# Fitting a helical minibinder to a NUMOD4 domain

A lone tryptophan stands among the arginines and tyrosines of one site on the NUMOD4 domain-containing protein from Thermoactinomyces. This site, built mostly from strands, is the target for a 63-residue minibinder with three helices. Every structure and binding effect described here is a computational prediction, not a measurement.

Target sequence, possibly one domain of the full protein: MIDRQLLERWEPVKGYEGLYSISNYGRIRREQRVIINIRGNRQVIPEKILRPYYRRGWGKQITLRDRNGKVRTHLVDVLYRKHF

Starting binder: GDMARSFMKQAEEVDNEDDYEDFIDAVRELAKEMKEEDPEEARKLIRILKRVLKKYKEFLSSQ

Co-folded model of the target and the binder:
């Protein structure tokens, strides 16, 4: 039986499906996406592990943008508990 | 403080439009949230935001 803590598993972040994923290690990944840049050209933006920022008294936070362009700040621990 | 210094170092690694916009969004939202809690740190974040916006404008001009 493989120890689940040794294997990193990824789940889509609820409300951000296709845009961000969260792992059982508490990491947030921005998924690869294609945009039309300011010059009007297609640009592939690679997936990227996001770097949370620490806020004293609150813990680690991260900012996500949904598909409608709405930007919200999330506590990483709260996101984690919603998925794991 | 240490948070502002960390953001400035991260800003130096940004090299595409999407990453610039994500970084700007994050600093702006954090500054807004910190205005009541730690106004001095919020002011530092706003200064970072202004510098990153200038850097972004220069990036767009160089493309």
């Amino acid at each position: 039986m493989i120890d689940r803590q040794l294997l990193e598993r990824w789940e889509p972040v609820k409300g951000y499906e296709g845009l961000y994923s969260i792992s059982n290690y508490g990491r947030i990944r921005r998924e690869q996406r294609v945009i039309i840049n300011i010059r009007g050209n297609r640009q592939v933006i690679p997936e990227k592990i996001l770097r949370p920022y620490y806020r004293r008294g609150w813990g680690k936070q991260i900012t996500l943008r949904d598909r409608n362009g709405k930007v919200r700040t999330h506590l990483v621990d709260v996101l984690y508990r919603k998925h794991f | 403080g240490d948070m502002a210094r960390s953001f400035m170092k991260q800003a130096e690694e940004v090299d595409n439009e999407d990453d610039y916009e994500d970084f700007i969004d994050a600093v702006r939202e954090l500054a807004k949230e910190m205005k009541e809690e730690d106004p001095e740190e919020a002011r530092k974040l706003i200064r970072i935001l202004k510098r990153v916006l200038k850097k972004y404008k220069e990036f767009l001009s160089s493309q």

Each trial makes one or two substitutions in the binder's parent sequence, meaning the best design so far. The starting binder has no reliably predicted position on the target, so at first there are no contacts to describe.

## The binder's second helix

Trial 1 makes A26L and E33Y, enlarging an alanine and exchanging an acid for an aromatic ring in helix 2. Relative to the parent sequence, the pair is predicted to make the interaction with the target weaker. The added hydrophobic surface does not settle the binder into place, and neither substitution is kept.

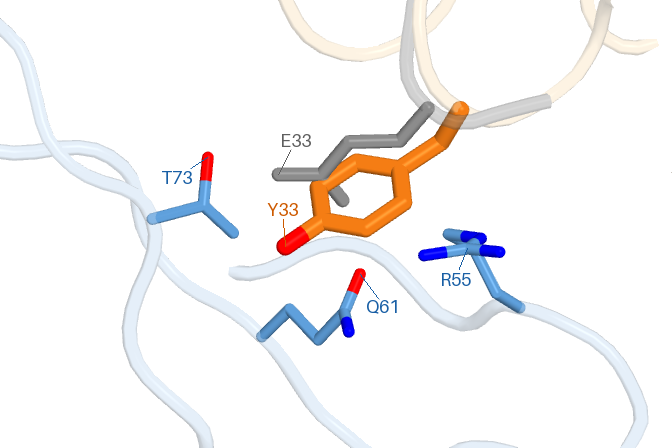
E33Y near target R55, Q61 and T73, with the old side chain gray, the new one orange and the target's residues blue. Dashes in these pictures mark polar contacts in a single prediction; the discussion ignores those that don't recur across predictions.

Trial 2 reverses two charges in the same helix with E21K and E37K. Together they seem to diminish predicted affinity, and the parent stands. The binder's position remains uncertain, but lysines are plausibly a poor match for a site already rich in positive charge.

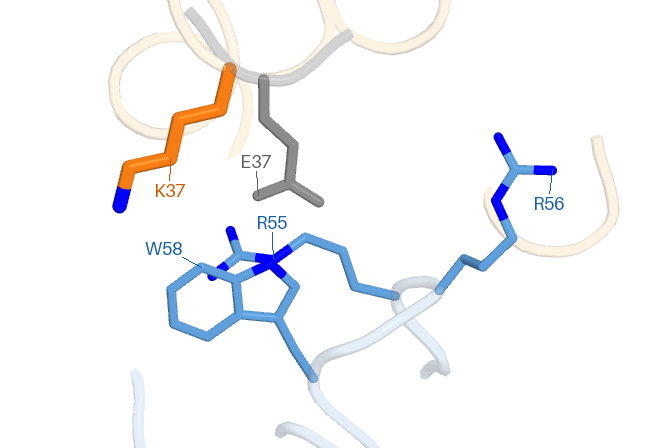
E37K near target R55, R56 and W58.

Trial 3 replaces two helix 2 glutamates with small nonpolar residues, E17A and E33V. Carrying these, the modelled complex appears less stable than the parent's, and both are dropped. There is still no dependable arrangement to inspect, though the loss of negative charge may again be a factor.

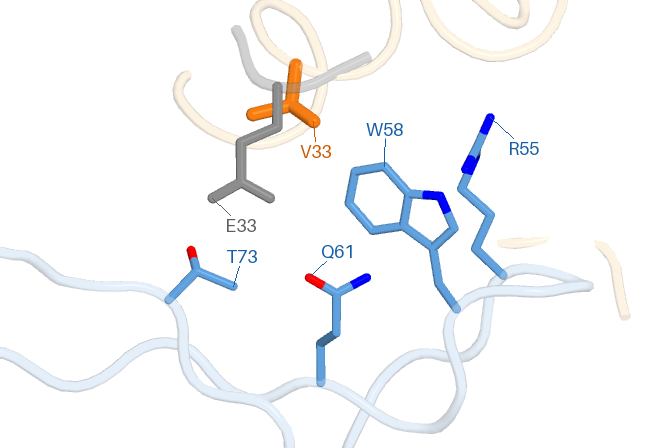
E33V near target R55, W58, Q61 and T73.

## The two helices across the target's strands

Trial 4 combines Q10M in helix 1 with D22E in helix 2. Relative to the parent, they make the predicted interaction stronger, and this variant becomes the new parent. The binder now takes up a definite position. Its M10 lies against target R51 and Y53, while its E22 forms a hydrogen bond to target Y20 and salt bridges with R30 and R33. Methionine suits an aromatic ring and the nonpolar stem of an arginine, and glutamate carries its charge one methylene farther than aspartate. Either or both could account for the gain.

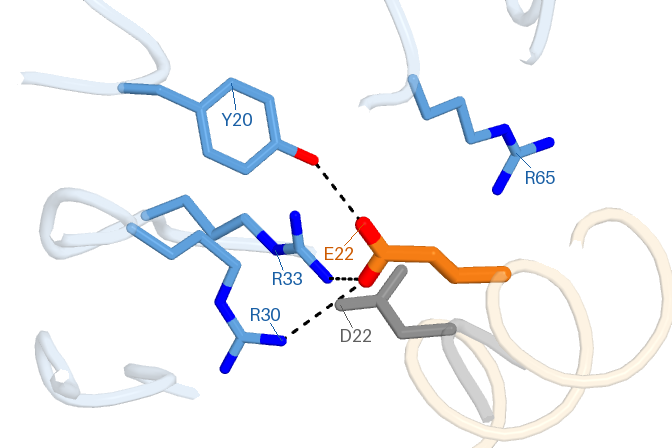
D22E among target Y20, R30, R33 and R65.

Trial 5 makes M3L and L45I. Binder M3, in helix 1, rests against target Y53 and R55, whereas binder L45, in helix 3, has no lasting contact with the target. The pair seems to diminish predicted affinity and is not retained. The binder loses its defined position, and this trial cannot show which substitution is responsible.

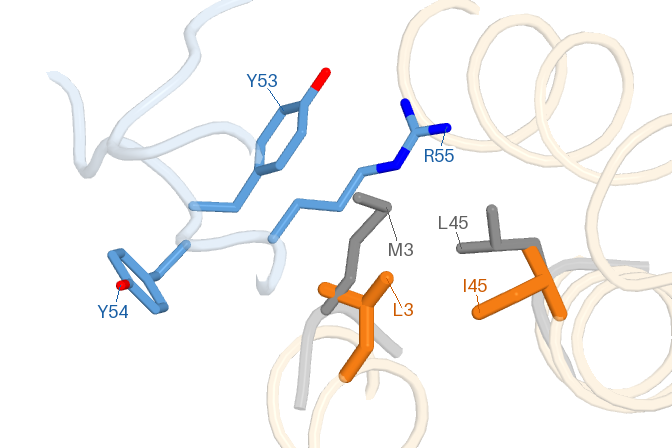
The M3L, L45I variant, shown near target Y53, Y54 and R55.

Trial 6 makes S6Q alone, at a helix 1 serine that only grazes target Y53. Carrying S6Q, the modelled complex appears about as stable as the parent's, so the parent is unchanged. The longer glutamine lies against target Y54 and forms a hydrogen bond to its backbone. Elsewhere, however, binder N16, D18 and Q63 lose contact with target I45, I35 and I38, respectively. These losses may offset the local gain.

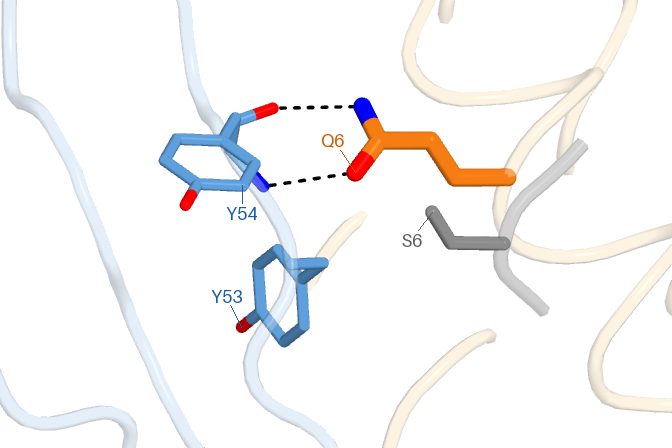
S6Q beside target Y53 and Y54.

Trial 7 makes A26W and E33A in helix 2. Binder A26 sits against target T63, and binder E33 has a salt bridge with target R55 and a hydrogen bond to T73. Relative to the parent, the pair is predicted to make the interaction much weaker, and it is discarded. No reliable placement survives. Tryptophan may be too bulky where an alanine already reaches the target, and alanine cannot replace the glutamate's polar bonds. Both ideas fit trial 1, but neither is tested separately.

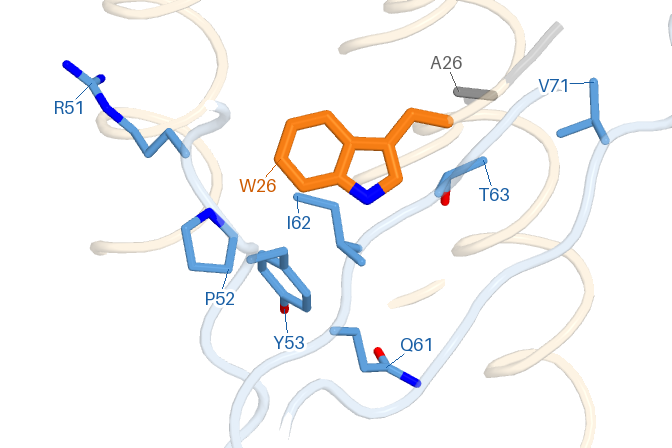
A26W near target R51, Y53, Q61, T63 and V71.

Trial 8 pairs S6Q with D18E. Binder S6 has only its slight contact with target Y53, while D18, in helix 2, forms a salt bridge with target R33 and touches I35. The pair seems to enhance predicted affinity, and both enter the parent. Binder Q6 lies against target Y53 and Y54 and bonds to the Y54 backbone. Binder E18 keeps the bridge to target R33 and now reaches I45.

Nearby, binder L30 gains contact with target R55. Binder N16 leaves target I45, and hydrogen bonds are lost from binder E17 to the target I38 backbone and from binder E22 to target Y20. Since S6Q alone is neutral on the same parent, the gain probably comes from the longer acid at position 18, alone or in cooperation with Q6.

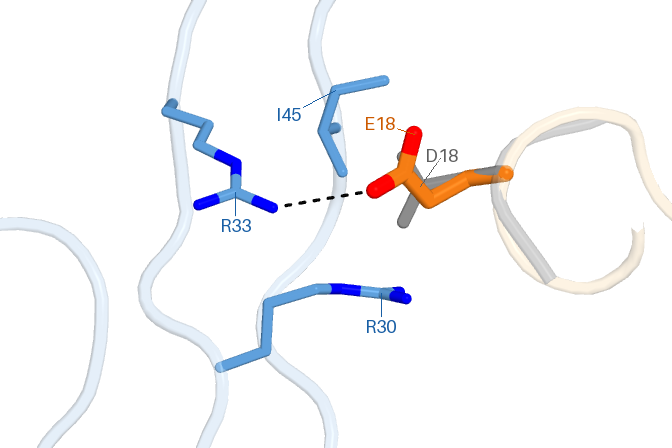
D18E near target R30, R33 and I45, with the old binder laid onto the new pose.

Trial 9 makes M3L by itself, where the methionine still meets target Y53 and R55. Carrying M3L, the modelled complex appears more stable than the parent's, and the leucine is carried forward. Binder L3 touches only target R55, and binder Q63 regains target I38. These contacts do not clearly explain the improvement. The result suggests that the loss in trial 5 comes from L45I, or that leucine helps only once Q6 and E18 are present.

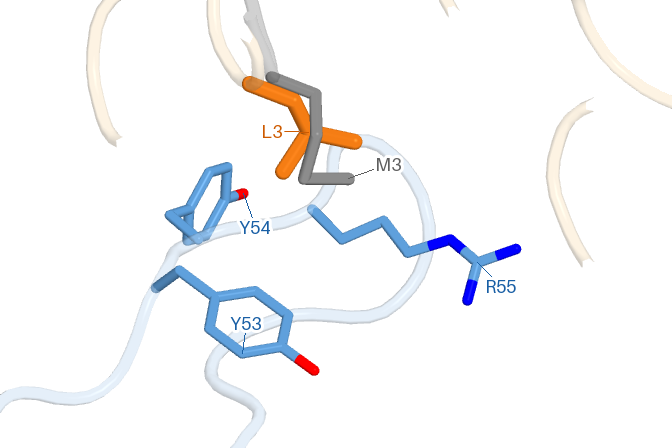
M3L beside target Y53, Y54 and R55.

## Around the target's arginines and isoleucines

Trial 10 makes E17Q and E18P at the start of helix 2. Binder E17 brushes target I35, N37 and I38. Binder E18 lies along target R30 and I45 and is salt-bridged to R33. Relative to the parent, the pair makes the predicted interaction far weaker and is dropped. The binder can no longer be placed reliably. Two negative charges disappear, and proline also constrains the backbone, so several causes are plausible.

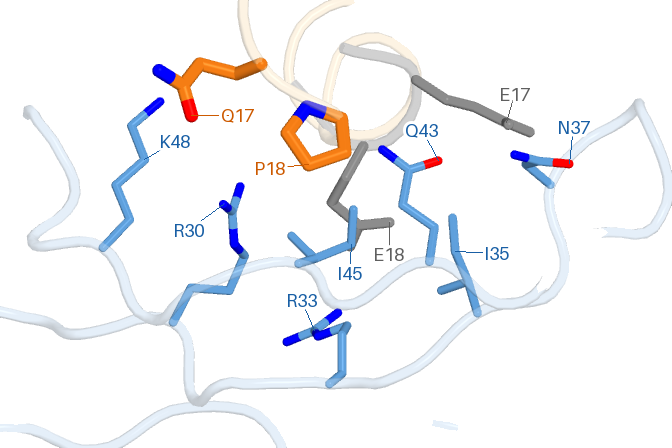
E18P and E17Q near target R30, R33, I35, N37 and I45, with the variant laid onto the earlier design's pose.

Trial 11 makes E29W, at a helix 2 glutamate that rests against target V71. The substitution seems to diminish predicted affinity, so E29 stays. The tryptophan touches the same valine and finds no new partner. Binder E22 recovers its hydrogen bond to target Y20, while binder Q63 loses target I38. The large ring apparently adds little to compensate for giving up an acid near a basic surface.

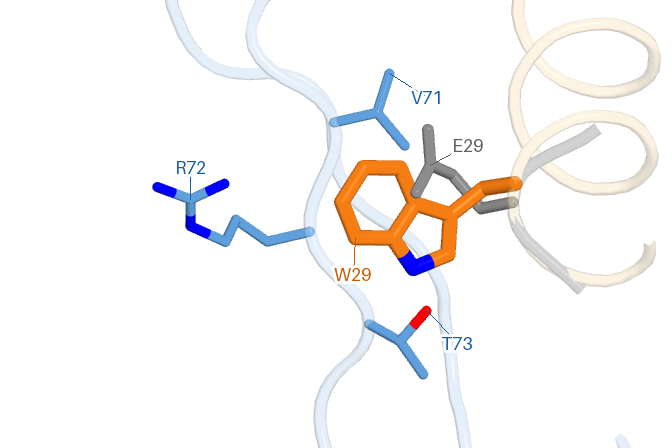
E29W near target V71, R72 and T73.

Trial 12 makes E22K and S62T. Binder E22 lies against target R30 in a salt bridge, while S62, in helix 3, has no persistent target contact. Carrying both, the modelled complex appears far less stable than the parent's, and neither is kept. The binder's position becomes uncertain. Repulsion between the new lysine and target R30 is the likelier cause, although S62T cannot be excluded.

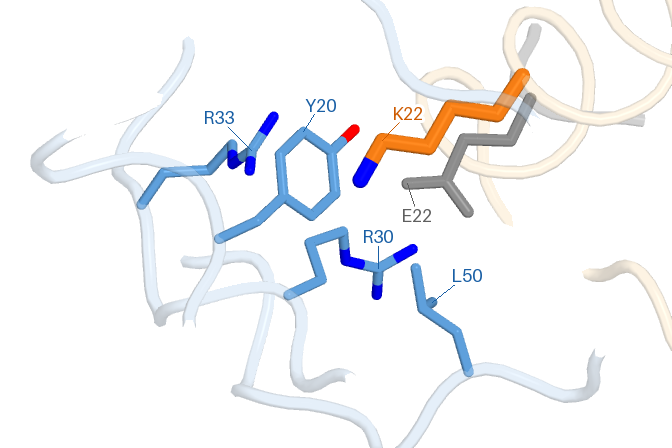
E22K near target Y20, R30, R33 and L50, with the variant laid onto the earlier design's pose.

Trial 13 makes E22F and E33V, replacing the binder glutamates that bridge to target R30 and R55, respectively. Relative to the parent, they are predicted to make the interaction weaker, and the parent stands. Binder F22 lies against target T63 and R65, and V33 only skims target R55. Binder L3 and M10 gain contact with target Y53, and binder E17 bonds to the target I38 backbone. Meanwhile, binder E18, D25 and L30 lose their packing against target R30, V71 and R55, respectively. The new contacts appear not to repay the lost packing and salt bridges.

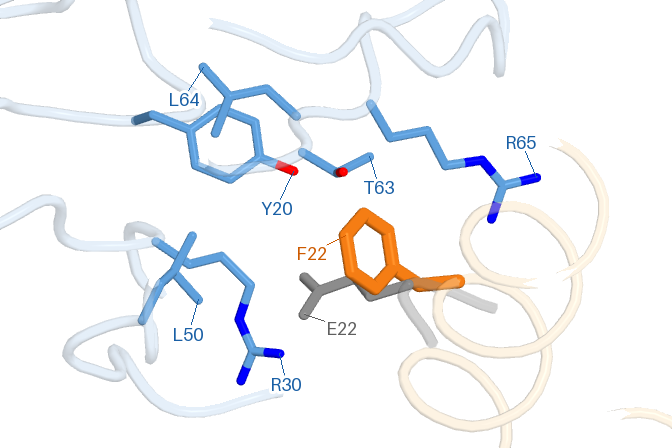
E22F among target Y20, R30, L50, T63 and R65.

Trial 14 makes D2S and E17V. Binder D2, in helix 1, has no regular partner on the target, and E17 only lightly meets target I35, N37 and I38. The pair seems to diminish predicted affinity sharply and is discarded. The binder again lacks a dependable position, which such sparse contacts do not explain. Overall negative charge may matter, or valine may sit poorly in the helix.

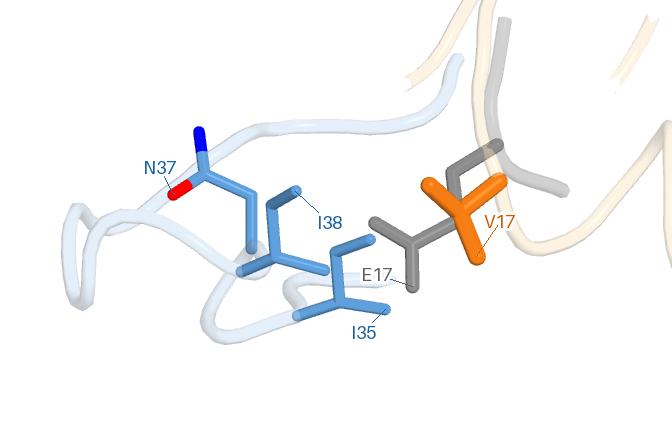
E17V near target I35, N37 and I38, with the variant laid onto the earlier design's pose.

Trial 15 makes D19Y and L30F in helix 2. Binder D19 forms salt bridges with target R30 and K48, and binder L30 nestles against target Y53 and R55. Carrying both rings, the modelled complex appears much less stable than the parent's, so neither is retained. No clear arrangement remains. Tyrosine cannot make the aspartate's salt bridges, and phenylalanine may crowd a space that leucine fits. Either could be responsible.

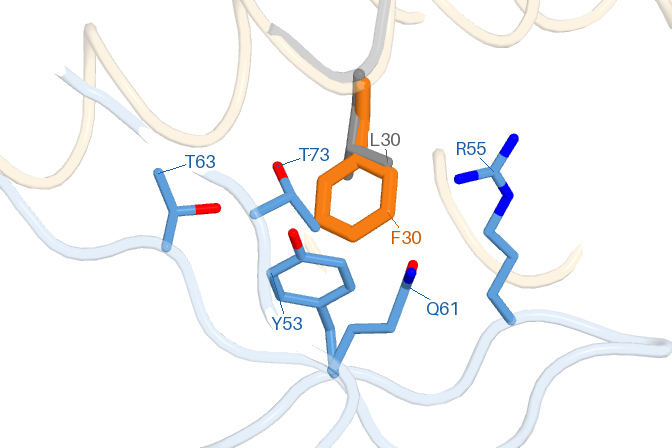
L30F near target Y53, R55, Q61, T63 and T73, with the variant laid onto the earlier design's pose.

Trial 16 makes N16D in the loop before helix 2, where the asparagine holds no consistent contact with the target. Relative to the parent, N16D makes the predicted interaction stronger, and it is kept. Binder D16 forms a salt bridge with target R30 and lies against I45. Binder E17 also settles against target I35, and binder E22 regains its hydrogen bond to target Y20. Asparagine and aspartate are nearly the same size, so the added charge is the likely source of the gain.

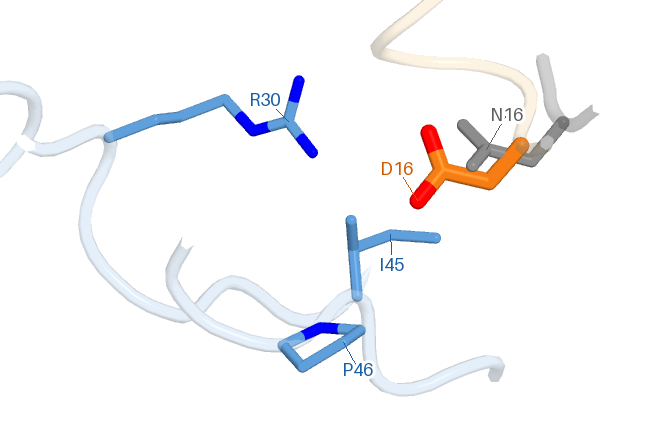
N16D near target R30, I45 and P46.

## The whole interface

The best design overall comes from trial 16 and carries M3L, S6Q, Q10M, N16D, D18E and D22E. It is predicted to bind far better than the starting binder, with a well-defined interface.

Final binder: GDLARQFMKMAEEVDDEEDYEEFIDAVRELAKEMKEEDPEEARKLIRILKRVLKKYKEFLSSQ

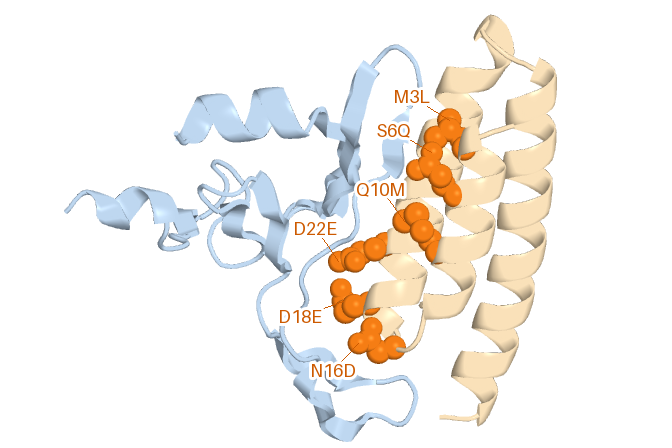
The final complex, with the target pale blue, the binder pale orange and the side chains that differ from the start shown as orange spheres.

Above all, the predictions favor acids facing the target's basic residues. Binder D16, D19 and E22 converge on target R30, with D19 also reaching K48 and E22 bonding to Y20. Binder E18 pairs with target R33, E13 with R51, E21 and D25 with R65, and E33 and E37 with R55. Reach seems to matter too, since the favored design has glutamate in place of aspartate at positions 18 and 22.

Around target R51, Y53, Y54 and R55, the models favor nonpolar packing from binder L3, F7, M10 and L30, with binder Q6 bonding to the target backbone. They favor keeping a small residue at binder position 26, against target T63, and glutamate at positions 17 and 29, against target I35 and V71.

The predictions argue against adding lysines or bulky aromatics to helix 2, placing proline at binder position 18, or removing the binder's acids, even those with few contacts. Most of these warnings rest on paired substitutions, so they are firmer as a pattern than at any single position.